A tryptophan on a strand, surrounded by leucine, valine and phenylalanine, is the most distinctive residue of this site on a UDP-glycosyltransferase from the Asteraceae. Nearby lie a helix and an open strand edge. The starting design, a 79-residue minibinder, met this surface with one helix and one strand.

Target sequence: MAEHGGRRWRLVLTSTPFQGHMSHMLHLATFLHSKGFSITMAHSDLNRPDPSNHPGLTFLPLRDNLSATTDFAGVSQFLQTLNDNCRPHFQQYLVQIMNSQKEASASEKESIVVIHDNLMFFAGSVADDLGLPSIILRTSSASFFTAINIIPQLLEQGRFPVQGIPTFKFSFRNKSD

Starting binder: MDDSPIRVEIERDDGGRVRIRARFGDIVFQAERDEGDEDSAKFYLRDNSDDDDDDLDDEEQLELMAALIEAILEYMADR

All structures and outcomes here were computed, and none was confirmed by experiment. Each round was compared with the baseline, the best design up to that point.

## Round 1

The binder's helix took Q to R at position 61 and A to M at position 66. Q61 had no steady contact, while A66 rested on target F31. The pair was predicted to hurt binding badly and was dropped.

The variant had no reliable pose. Methionine may have been too bulky against F31, but the arginine could also have been responsible.

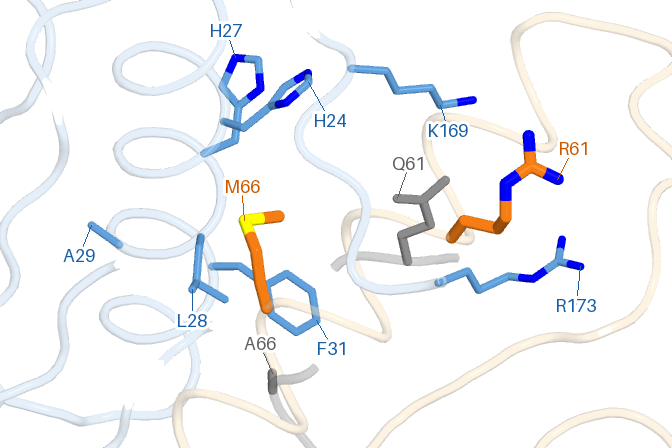
Q to R at position 61 and A to M at position 66, overlaid on the earlier pose near target H27, L28 and F31, with old side chains gray, new ones orange and target residues blue. Here and below, any dashes link polar atoms that lie close in one sampled model; the description keeps to bonds found in a majority of the models.

## Round 2

Next came M to Q at position 65, where the helix lay against target L28 and L137. Computationally, this binder bound more favorably and became the baseline.

Q65 hydrogen-bonded to target H24. The pose shifted, bringing binder A41 against target P133 and letting binder K42 bond to the target's G124 backbone. A polar side chain probably suited the neighboring histidine, though the shift may have contributed too.

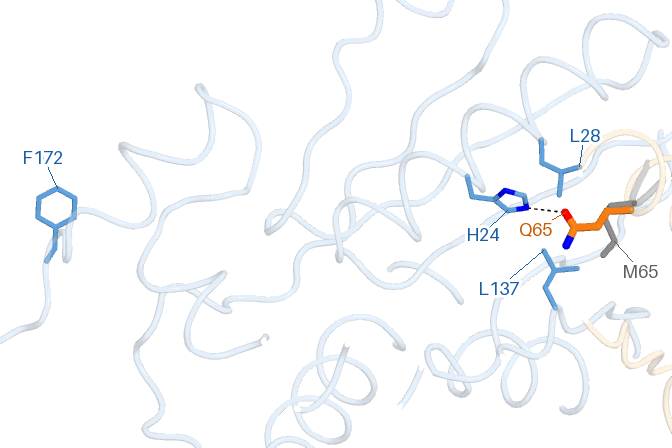
M to Q at position 65, with target H24, L28 and L137.

## Round 3

This round paired K to R at position 42 with M to F at position 76. K42, on the strand, made a salt bridge to target D128 and hydrogen bonds to S134 and the G124 backbone. M76, on the helix, touched target W9 and P133. The modelled grip was about as firm as before, so the baseline stayed.

R42 traded the polar contacts for packing on target I136, while F76 kept methionine's partners. Gains and losses may have cancelled.

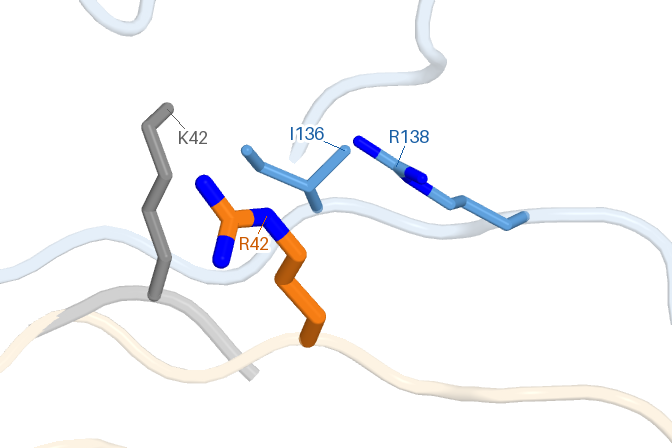
K to R at position 42 near target I136 and R138, with the old binder overlaid on the new pose.

## Round 4

The changes were S to A at position 40, A to P at position 41 and Y to V at position 44. Loop residue S40 had no steady partner, A41 touched target P133 and bonded backbone to backbone with S134, and strand residue Y44 lay on target I136. Together they produced a predicted gain and were carried forward.

A40 settled on target G131 and L132, P41 kept alanine's contacts, and V44 touched I136 and R138. Binder K42 lost its G124 bond but reached I136, while binder R46 and D47 engaged R138 and S140, respectively. Proline stiffens loops and valine favors strands, so the segment may have been better shaped for pairing, though no single change could be credited.

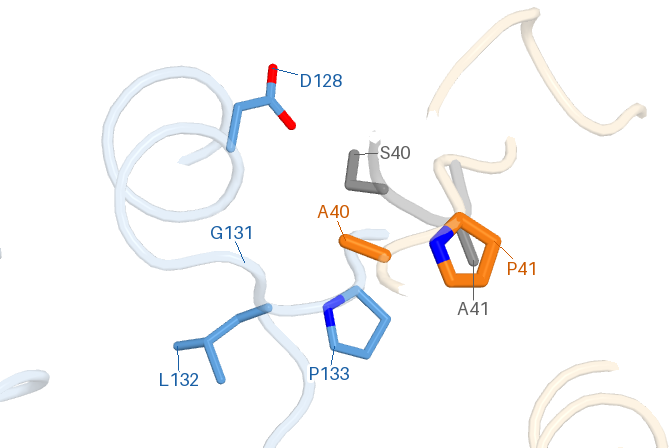
S to A at position 40 and A to P at position 41, beside target G131, L132 and P133.

## Round 5

K to R at position 42 and M to F at position 76 were tried on the new baseline. K42 now contacted target D128, S134 and I136, and M76 still touched W9 and P133. The computed verdict was a gain, and both were kept.

Both residues retained their partners, including the D128 salt bridge. Binder A77 gained a backbone hydrogen bond to target R7, while binder L45 lost I135 and D47 lost S140. The remodelled loop may have let arginine keep polar contacts it had lost in round 3, a reminder that changes depend on their background.

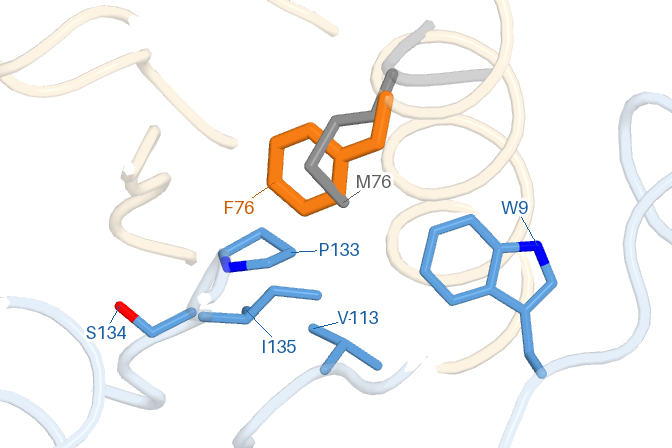
M to F at position 76, with target W9, V113 and P133.

## Round 6

The changes were D to A at position 37, a loop site then without steady contact, and E to A at position 63, which leaned on target F31. They were predicted to help binding and joined the baseline.

A37 had no steady partner and A63 only grazed F31, so new contacts did not explain the gain. Removing negative charge may have helped, since E63 had faced an aromatic ring and D37 had started out near target D128.

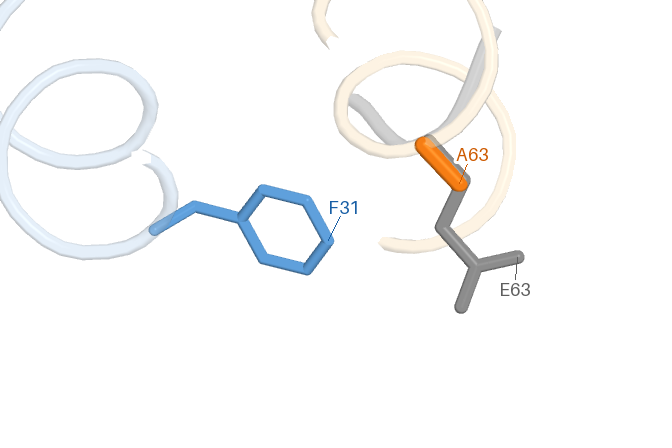
E to A at position 63, beside target F31.

## Round 7

L to D at position 45 altered a strand residue that touched target L137 and paired with the backbone of I136 and R138. Computationally, the variant bound far less favorably and was discarded.

D45 still paired with I136, touched L137 and bonded to the R138 backbone, and binder F76 picked up target I135. The likely cost was burying a charge against leucine, along with aspartate's poor fit in strands.

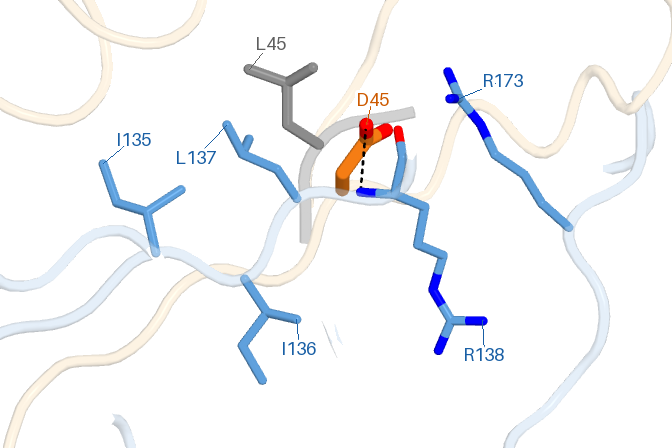
L to D at position 45, with target I135, I136, L137 and R138.

## Round 8

D to E at position 26 and S to T at position 49 involved two loop residues without steady target contacts. The predicted grip was essentially unchanged, and neither was kept.

Neither replacement found a partner, as might be expected of conservative changes outside the interface. Binder E70 lost target K35 at no apparent cost.

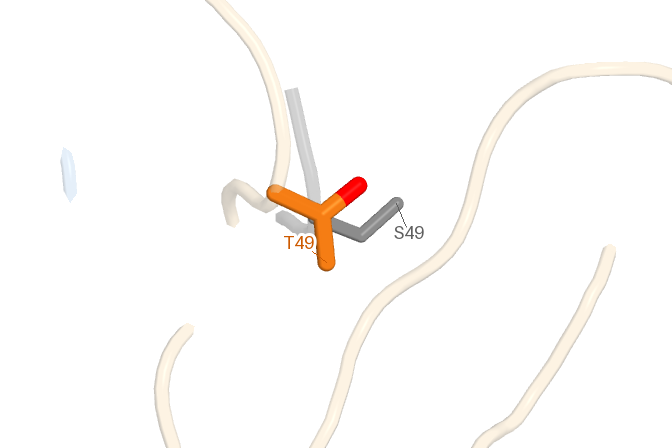
S to T at position 49, with no target residue close enough to draw.

## Round 9

Next were D to P at position 51, a loop site with no steady partner, and E to D at position 74, where the helix hydrogen-bonded to the target's G5 backbone. They produced no net change in predicted binding, so the baseline stood.

P51 stayed clear of the target. D74 kept the G5 bond and also touched H4, suggesting that either acid could serve.

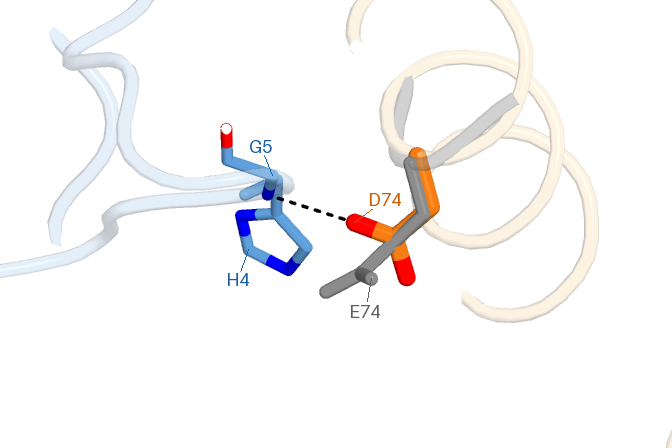
E to D at position 74, with target H4 and G5.

## Round 10

A to W at position 77 replaced a helix residue that sat against target G5 and R7, with a backbone hydrogen bond to R7. The computed verdict was a loss, and alanine stayed.

W77 touched target R7 and W9, but the G5 contact and the hydrogen bond disappeared, and binder F76 lost W9. The large ring probably crowded out a close fit.

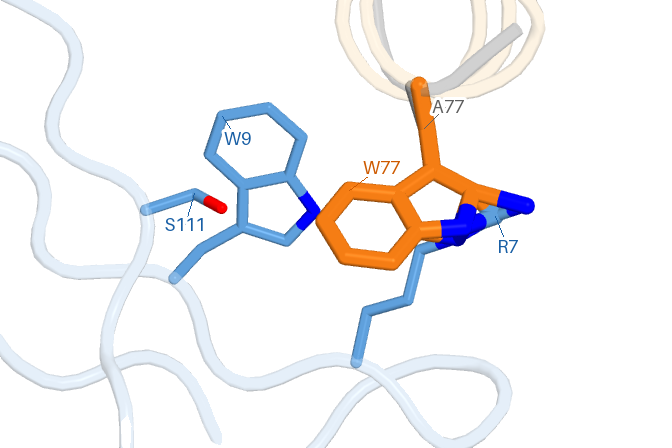
A to W at position 77 near target R7 and W9, with the old binder overlaid on the new pose.

## Round 11

This round combined R to Q at position 42 with A to S at position 63. In the current baseline, R42 lay on target S134 and I136, and A63 just brushed F31. The pair was predicted to hurt binding and was set aside.

Q42 hydrogen-bonded to S134 and still touched I136, while S63 remained marginal. Losing positive charge near target D128 was a plausible cause, although this baseline showed no salt bridge there.

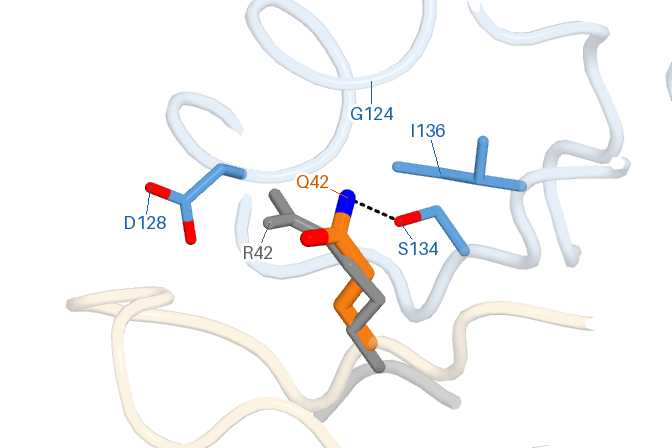
R to Q at position 42, with target D128, S134 and I136.

## Round 12

A to S at position 63, which grazed target F31, came with Q to R at position 65, which hydrogen-bonded to target H24. Computationally, the variant bound comparably to the baseline and was not adopted.

S63 again hardly met F31, and R65 exchanged the H24 bond for packing on target L28. That bond therefore seemed replaceable. Serine's apparent harmlessness here also pointed toward position 42 as the trouble in round 11.

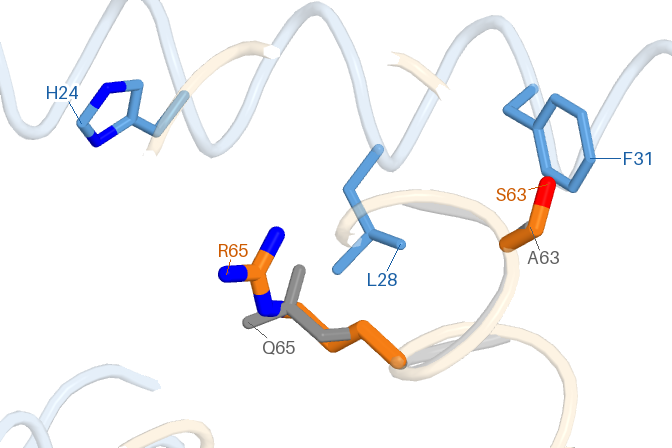
A to S at position 63 and Q to R at position 65, with target H24, L28 and F31.

## Round 13

E to D at position 74 was tested alone, at the residue bonded to the target's G5 backbone. The modelled binder held on about as firmly, and glutamate remained.

D74 again preserved that bond and touched target H4. The extra contact apparently added little.

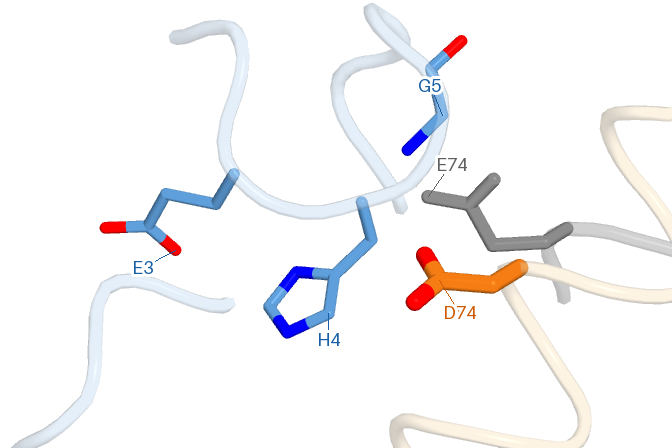
E to D at position 74, with target E3, H4 and G5.

## Round 14

The changes were F to I at position 43 and I to M at position 72. F43 paired with the backbone of target S134 and I136, while I72 rested on I135. They produced a large predicted loss and were rejected.

No trustworthy pose emerged. Together the changes may have disturbed how the binder's strand and helix met around target I135, but their effects could not be separated.

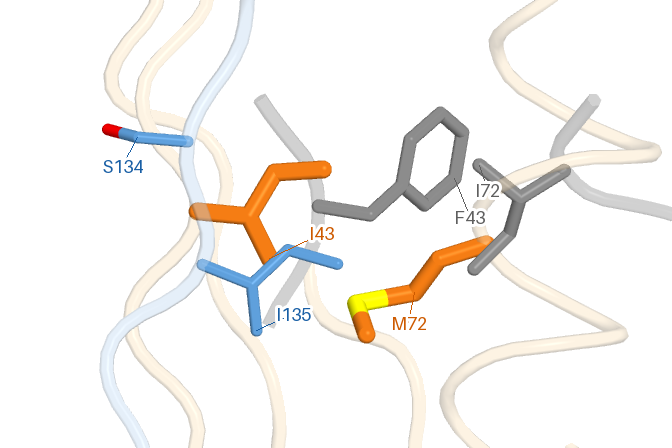
F to I at position 43 and I to M at position 72, with target S134 and I135.

## Round 15

F to V at position 43, in the strand paired with target S134 and I136, accompanied E to D at position 74, which bonded to target G5. The computed verdict was a large loss, leaving the baseline in place.

V43 kept the backbone bonds, D74 behaved as before, and binder F76 gained target I135. Since D74 alone had been neutral, valine was the likely cause. The contacts did not explain why, but phenylalanine may have supported the binder's own core.

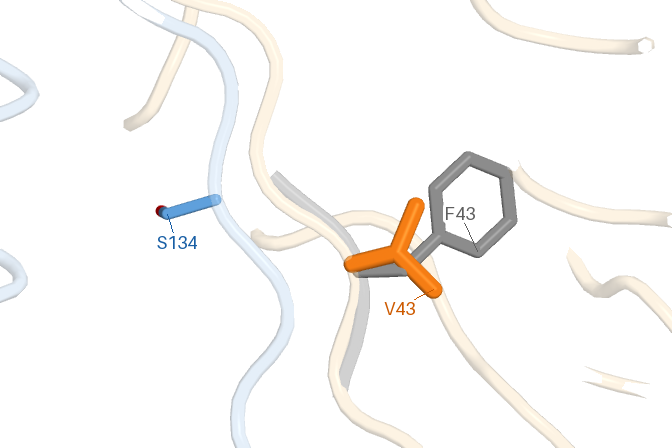
F to V at position 43, beside target S134.

## Round 16

F to Y at position 43, paired with target S134 and I136, came with L to F at position 73, which nestled among target W9, F37 and V113. The combination was predicted to hurt binding severely and was dropped.

Y43 kept the pairing and F73 added target L11. However, binder I69 swapped target I115 for L32, F76 lost P133, and A77 no longer packed on R7. The larger F73 may have displaced the helix, or tyrosine's hydroxyl may have fitted poorly.

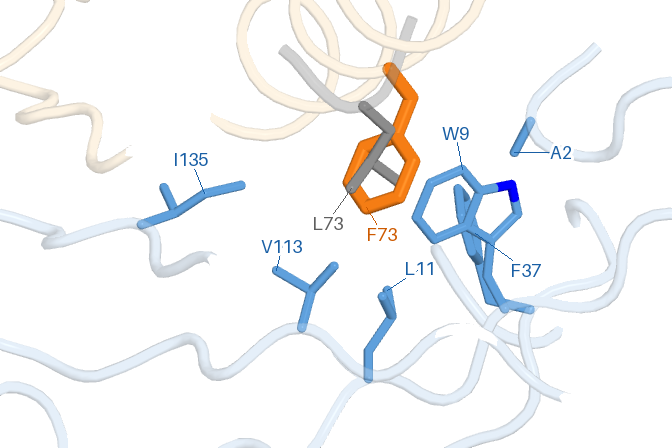
L to F at position 73, with target W9, L11, F37 and V113.

## What this target wants

The best design came from round 6 and carried the changes from rounds 2, 4, 5 and 6. It was predicted to bind far better than the start, with a confidently modelled interface.

Final binder: MDDSPIRVEIERDDGGRVRIRARFGDIVFQAERDEGAEDAPRFVLRDNSDDDDDDLDDEEQLALQAALIEAILEYFADR

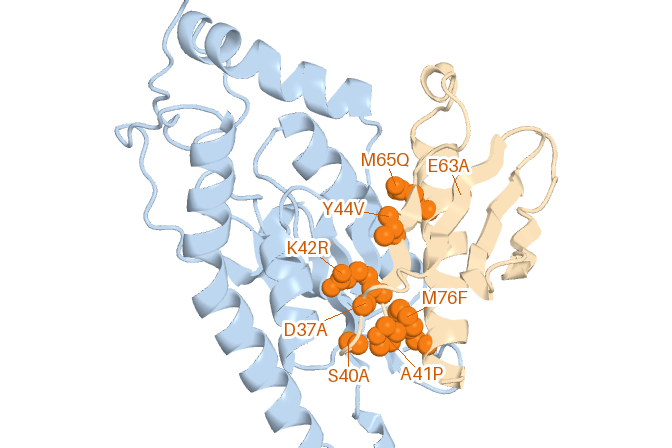
The final complex, with the target pale blue, the binder pale orange and side chains that differ from the start as orange spheres.

The predictions favored a binder strand paired with the target edge from S134 to R138. Binder A40 and P41 led into it, followed by a positive residue at 42, phenylalanine at 43, valine at 44 and hydrophobic leucine at 45. Several of these arrived in groups, so their individual worth remained uncertain.

On the helix, the favored design placed hydrophobic L62, I69 and I72 across target L28, I115 and I135, with L73 and F76 against target W9. Small side chains suited 63, 66 and 77. Position 65, near target H24, accepted glutamine or arginine, and 74 accepted either acid.

The predictions argued against a charge at 45, bulk at 77 and replacing F43, with more tentative warnings about enlarging 66 or 73. Extra contacts did not help on their own, and the loop changes tried at 26, 49 and 51 made no appreciable computed difference.